# Designing a nanobody against a DksA C4-type domain-containing protein

The starting design is a nanobody (VHH) set against a DksA C4-type domain-containing protein, possibly just one domain of it. All structures and binding effects here are model predictions, not experimental findings.

Target: MMSELEQLKEDICMKSFGRSRNLALAAGQCVKCGTYDLDFRDEPSQREYKLTVWCQSCQDDFFGLGSDGEIAWEEDED

Starting nanobody: QVQLVESGGGSVQPGESLRLSCQASGRLSSINLVAWYRQAPGKQRELVARINKGNKPLYGDSAWGRFTISRDNTRNTVYLQMTSLNVEDTAVYYCNGSRVVPGIYDTVEEYWGRGTQVTVSS

A model of the two together, with the target as the first chain:
């Protein structure tokens, strides 16, 4: 029915996030947080959604980015 | 059962614009994802754009920056505004709908329109 790779992706999402990757794709939602708010700041982020099924916010959290797409450093103000 | 009917196709010159419409026979609000696909002769069908229940678009590579998808639930219609058309946009454009159907195991129902021809030629 599904390839073994596709089944692995489905299993990981179900285990990690409690949400079916395939259903999230069919519904147009984030597989991680479940939001339908899928605004992407640029084309690479949109392509990342096609791969991971994560919204912009979830991508930013994973990659350590702020809302402007720059690295969100935990650093002192000088 | 939902039926999708496309309209607005036609012949235009490079650089011109067209707006495609996809009208649903049932309540559009019950459809989770509405998409436009296209297929040129001898090529595989490709995603052009899609819009979800949150009214958020996602675009295929060929459409980014040139096309806009929008959804009007009160008119049961999804629009694809195409600008800066070129000859490589020539294809049959299909409306597609996906509905997640609850059950013991959730499933997806998929609906396809018959397509509308878009021809871009000088």

Residues are numbered sequentially along each chain, not by an antibody scheme.

Binder N32 and L33 in CDR1, with D106 and V108 in CDR3, rest on a target helix bearing L23, A26 and A27. In CDR2, N52 hydrogen-bonds to the backbone of target loop residues G28 and Y36, and K56 forms salt bridges with target D37 and D39.

Binder L58 packs against Q46, Y49 and K50 on another target helix, while Y59 makes backbone hydrogen bonds to Q46 and K50. In the framework, W64 lies against target D42, E43 and Q46, and D61 pairs with target R47 and K50, close to the like-charged E43.

## Step 1: G54V and Y59F

If G54V and Y59F were made, binding would probably improve. Glycine only grazes target Y36, whereas valine packs against it, plausibly burying more nonpolar surface. F59 keeps the backbone bonds to target Q46 and K50, which need no hydroxyl. Both substitutions enter the running best.

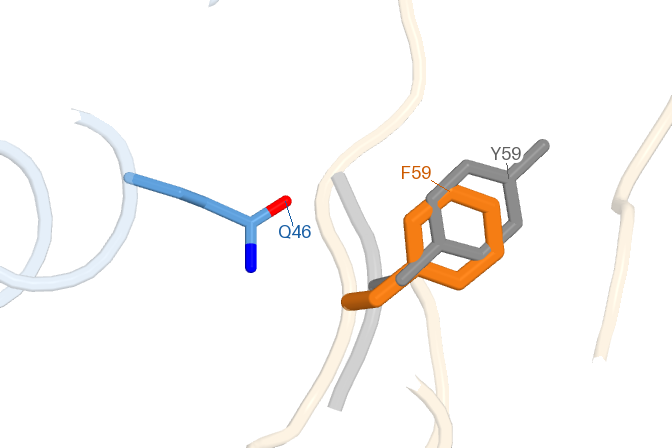
Y59F beside target Q46, with the old side chain gray, the new one orange and target residues blue. Each close-up shows one of several predicted models, with close polar atoms joined by dashes; a bond that most other predictions lack is treated as absent in the text.

## Step 2: N52G and V108I

With N52G and V108I, binding is probably far looser than in the running best. No reliable pose emerges. Glycine lacks the amide that bonds to the backbone of target G28 and Y36, a likely cost, though enlarging V108 beside target A26 may also matter.

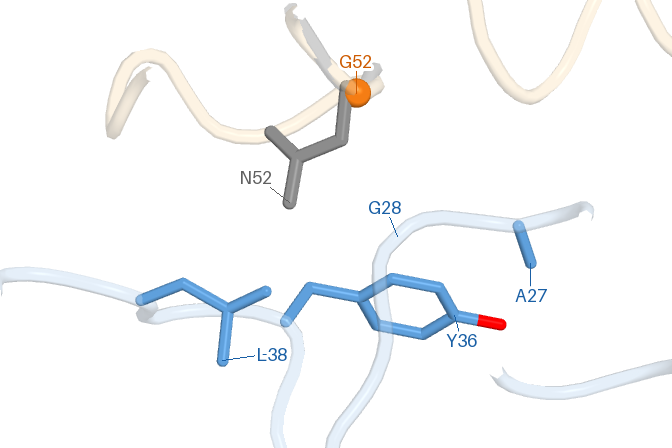
N52G, laid onto the earlier design's pose, near target G28 and Y36.

## Step 3: N32D and K56P

N32D and K56P, placed in the running best, shift predicted binding sharply for the worse. The binder cannot be placed with confidence. Proline removes the charge that pairs with target D37 and D39 and constrains CDR2. N32D, meanwhile, adds a charge beside target A27.

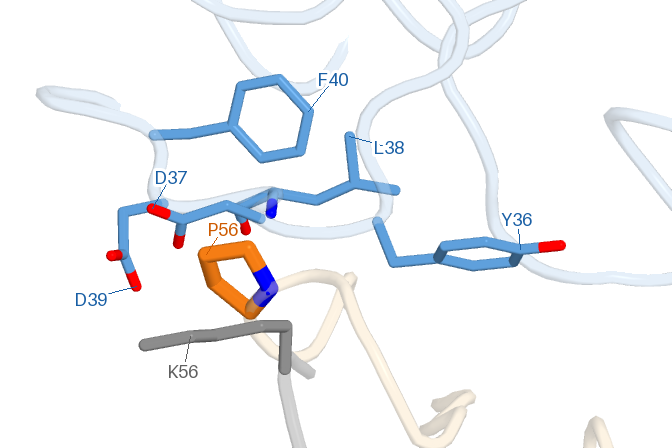
K56P, laid onto the earlier design's pose, near target D37, L38 and D39.

## Step 4: N32D, N55G and P102Y

Against the running best, N32D with N55G and P102Y is predicted to bind more strongly. D32 rests on target A27 as asparagine did, and positions 55 and 102 make no lasting target contact before or after. Elsewhere, binder S98 gains a hydrogen bond to the backbone of target A26, and V100 now packs on target L23 and A26, suggesting that CDR3 settles differently.

All three substitutions carry forward. Since D32 is tolerated here, K56P is the likelier culprit in step 3.

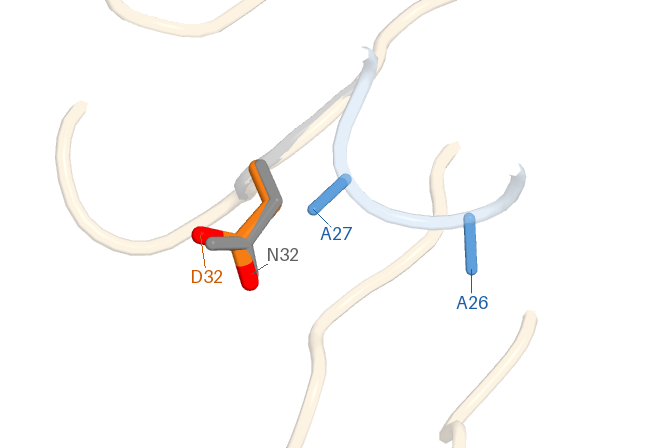
N32D beside target A26 and A27.

## Step 5: L33N, L58Y and F59Y

The L33N, L58Y and F59Y variant shows poorer predicted binding. N33 bonds to the backbone of target L25 and still touches A26, but gives up A27. Target K50 loses its packing with position 58, its backbone bond with 59 and its salt bridge with D61, which may outweigh the new bond.

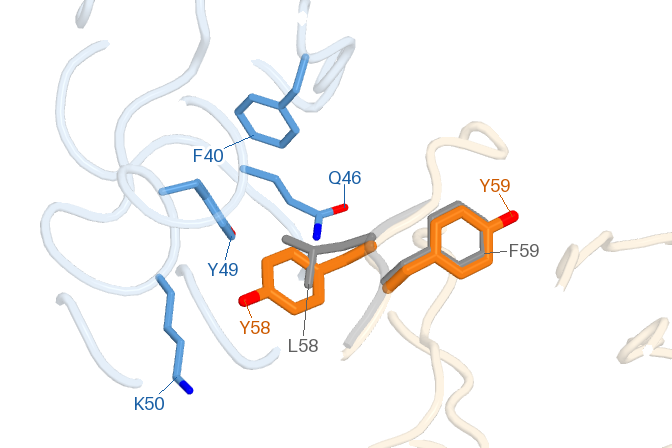
L58Y and F59Y near target Q46, Y49 and K50.

## Step 6: L33T and S98V

Once L33T and S98V are in the sequence, affinity is expected to be higher. Threonine keeps leucine's packing on target A27 and adds a hydrogen bond to the backbone of A26. V98 trades serine's bond to that alanine for nonpolar packing, so the positions roughly swap roles.

Binder R50 now bonds to the backbone of target L25, and Y102 reaches target L23. These gains apparently outweigh the loss of D61's salt bridge to target R47 and V108's packing on target A26. Both substitutions carry forward.

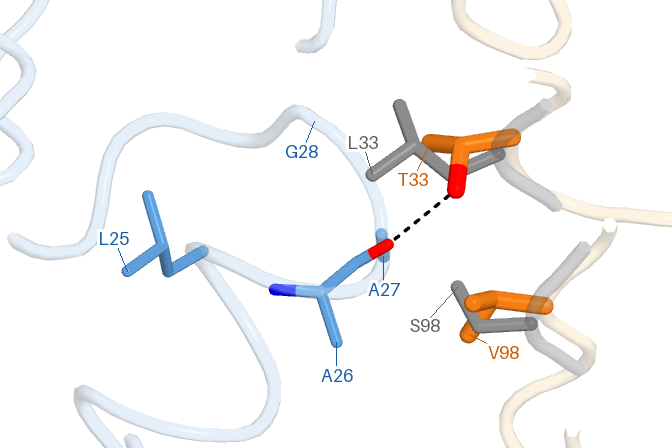
L33T and S98V near target L25, A26 and A27.

## Step 7: T33L, V54G and F59Y

If T33L, V54G and F59Y were made, binding would probably be badly compromised. Leucine packs on target A26 but loses the hydrogen bond and the A27 contact. G54 leaves target Y36, and Y102 leaves target L23, while Y59 keeps its backbone bonds. With valine at 98, restoring leucine leaves neither side chain able to bond to A26, which may deepen the loss.

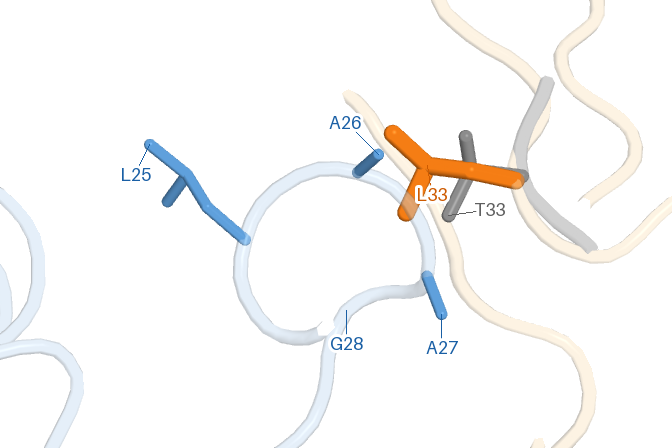
T33L near target A26 and A27.

## Step 8: N52H and L58Y

N52H with L58Y probably binds far more loosely than the running best. No dependable pose is found. Histidine can form hydrogen bonds, but its ring may not fit asparagine's place against target G28 and Y36. Y58 retained a pose in step 5, so suspicion falls mainly on H52.

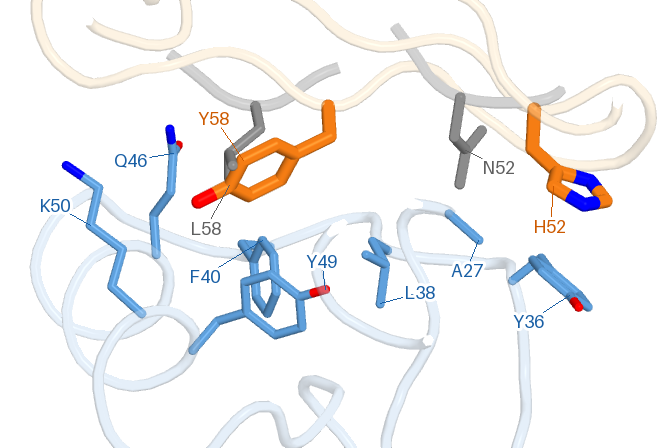
L58Y and N52H near target Y36, L38, Q46, Y49 and K50.

## Step 9: N52K, D106S and V108Y

N52K, D106S and V108Y together move predicted binding steeply downward. The pose is again uncertain. Lysine is probably too long to reproduce asparagine's bonds to the target loop, although the changes at 106 and 108, both near target L23, could contribute.

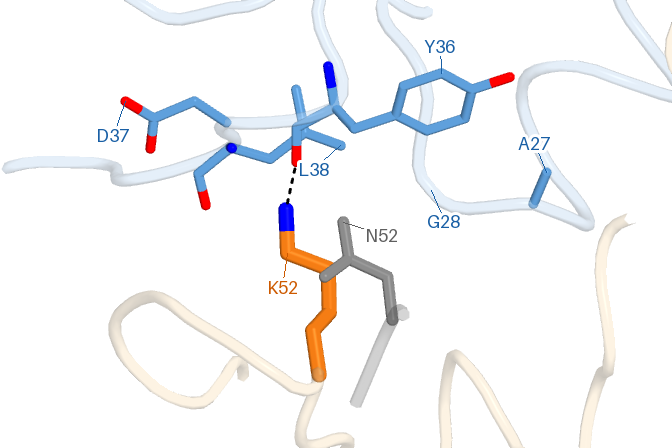
N52K near target G28, Y36 and D37.

## Step 10: D32N, L58Y and F59Y

Compared with the running best, D32N with L58Y and F59Y is predicted to be weaker. N32 still touches target A27, and Y58 keeps leucine's partners. Y59 loses its backbone bond to target K50, while D61 regains its salt bridge to target R47. As in step 5, the paired tyrosines may sit less well against this helix.

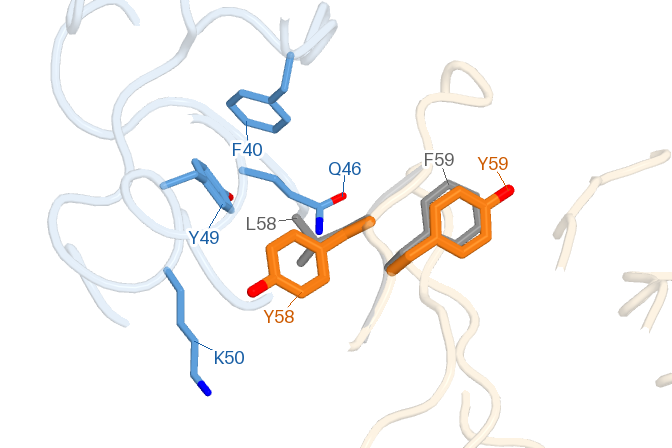
L58Y and F59Y beside target F40, Q46, Y49 and K50.

## Step 11: T33V and V98M

The T33V and V98M variant shows poorer modelled binding. Valine has threonine's shape without its hydroxyl, so it keeps target A27 but loses the bond to A26. M98 still packs on A26, yet binder V100 and Y102 both leave target L23. New contacts from binder R50, L58 and V108 to target Y49, F40 and A26, respectively, apparently do not compensate.

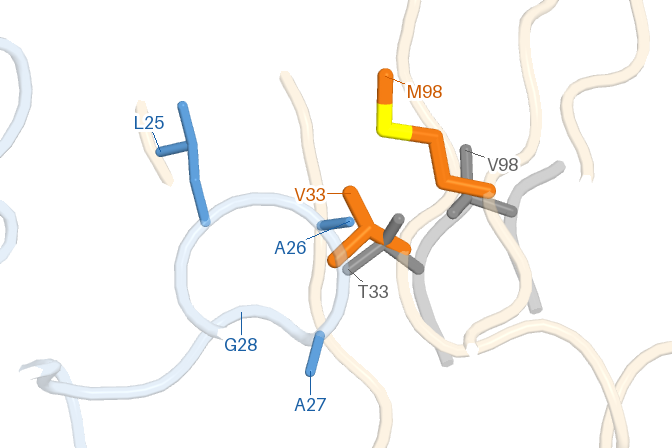
T33V and V98M near target A26 and A27.

## Step 12: L58A and Y102F

Once L58A and Y102F are introduced, affinity is expected to be much lower. Alanine seems too short to fill leucine's place against target Q46, Y49 and K50, and only brushes Q46. F102 hardly reaches target L23. Binder T33 also loses its packing on target A27, and R50 its bond to target L25, so the damage spans both helices.

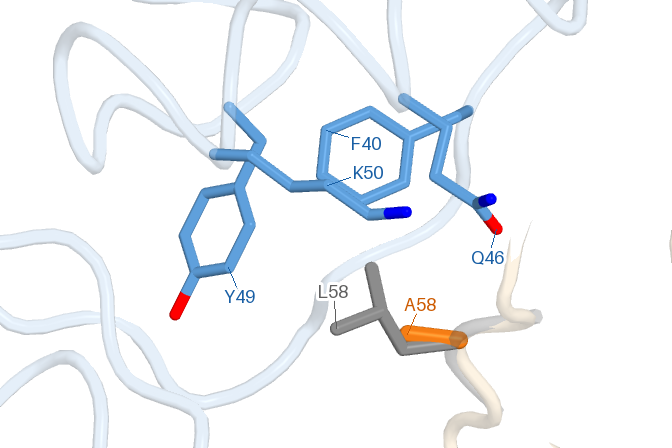
L58A near target Q46, Y49 and K50.

## Step 13: R50P and N52R

If R50P and N52R were made, binding would probably suffer greatly. No convincing pose remains. Proline cannot supply arginine's bond to target L25 and may distort the binder's strand, while R52 puts a long, charged side chain where a compact amide met the target backbone.

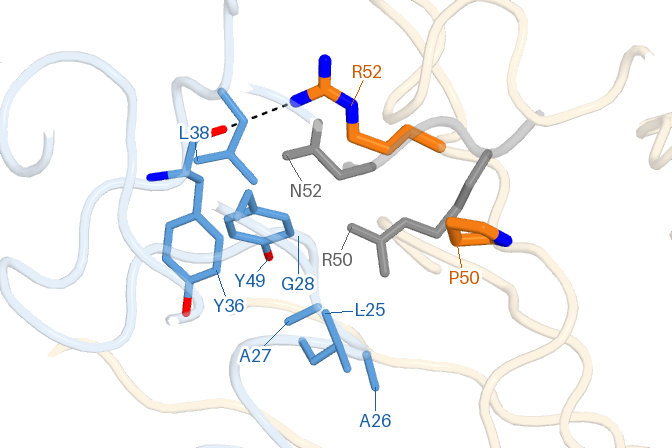
N52R and R50P near target L25, G28 and Y36.

## Step 14: K53R, F59S and V100K

With K53R, F59S and V100K, binding is probably far looser than in the running best. R53 packs on target Y36 as lysine did. K100 gains hydrogen bonds to target Q29 and Y36 but loses valine's packing on A26. S59 loses the backbone bonds to target Q46 and K50, and W64 leaves target D42 and Q46. A large side chain at 59 may therefore help hold this edge in place.

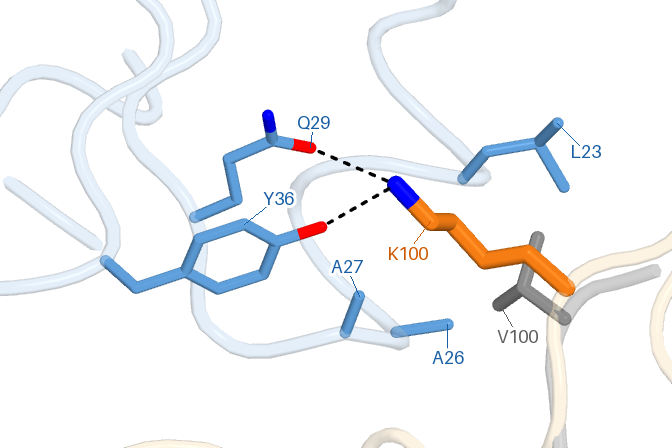
V100K among target L23, A26, A27, Q29 and Y36.

## Step 15: V54T, F59K and V98I

V54T, F59K and V98I, placed in the running best, shift predicted binding unfavorably. T54 keeps its packing on target Y36 and adds a bond to its backbone. K59 preserves the backbone bonds, and W64 gains a hydrogen bond to target E43. However, I98 scarcely meets target A26, V100 leaves it, and Y102 leaves target L23. As in step 11, a larger residue at 98 may unsettle CDR3.

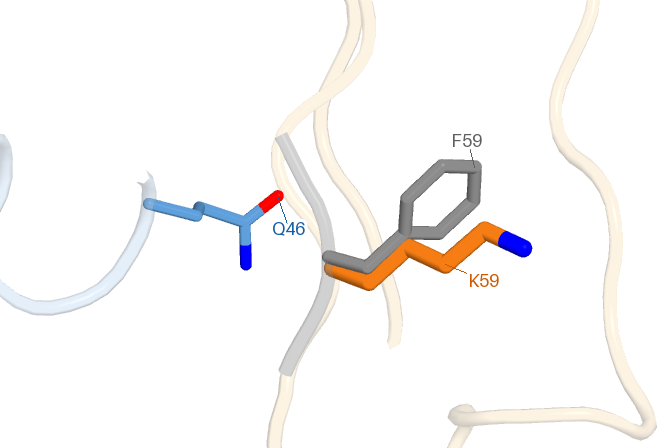
F59K beside target Q46.

## Step 16: K56V, P57Y and V100W

Set against the running best, K56V with P57Y and V100W is predicted to be much weaker. The binder has no trustworthy pose. Valine cannot pair with target D37 and D39, replacing the lightly contacting P57 may reshape CDR2, and tryptophan may crowd target L23, A26 and A27.

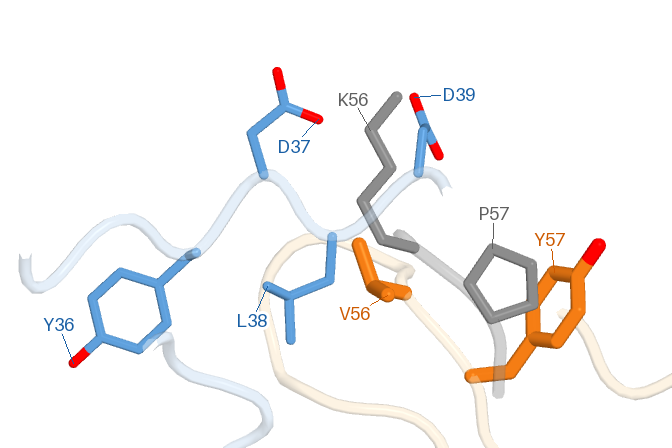
K56V and P57Y near target D37, L38 and D39.

## Step 17: D32N and F59Y

The D32N and F59Y variant shows poorer predicted binding. Position 32 still packs on target A27, and 59 keeps its backbone bonds to target Q46 and K50, so the contacts do not explain the decline. It does show that step 10's loss need not come from L58Y.

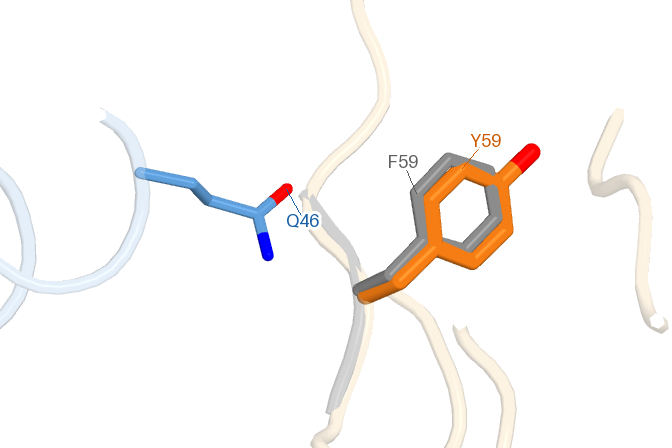
F59Y beside target Q46.

## The overall best

The best design comes from step 6 and carries N32D, L33T, G54V, N55G, Y59F, S98V and P102Y. Its interface is modelled with confidence, and it is predicted to bind far better than the start.

Final nanobody: QVQLVESGGGSVQPGESLRLSCQASGRLSSIDTVAWYRQAPGKQRELVARINKVGKPLFGDSAWGRFTISRDNTRNTVYLQMTSLNVEDTAVYYCNGVRVVYGIYDTVEEYWGRGTQVTVSS

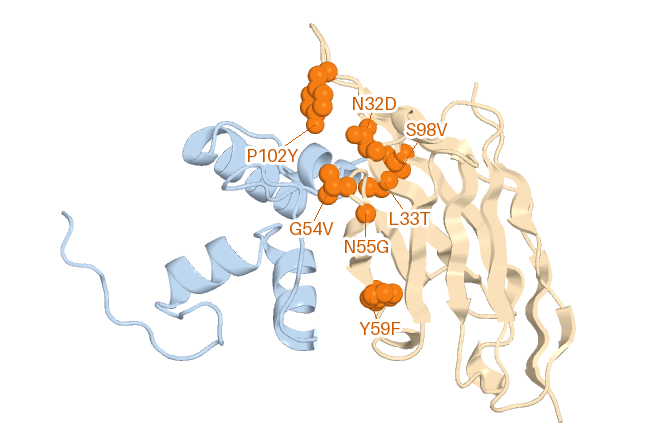
The final complex, with the target pale blue, the binder pale orange and side chains that differ from the start as orange spheres.

## What this target wants

No substitution is tested alone, so these preferences are inferences. Along the target loop, the predictions favor a compact amide at binder 52 for the backbone of G28 and Y36, lysine at 56 for D37 and D39, and valine at 54 against Y36.

On the target's L23–A27 helix, they favor threonine at binder 33 and arginine at 50 to bond to the backbone, with valines at 98 and 100 and tyrosine at 102 for packing. On the helix bearing target Q46, Y49 and K50, they favor leucine at 58 and phenylalanine at 59, supported by D61 and W64. D32 and F59 are jointly preferred to asparagine and tyrosine.

The predictions argue against replacing N52 or K56, since every such variant loses its pose. They also disfavor shrinking 58 or 59, enlarging 98 or 100, and gaining hydrogen bonds at the expense of established packing.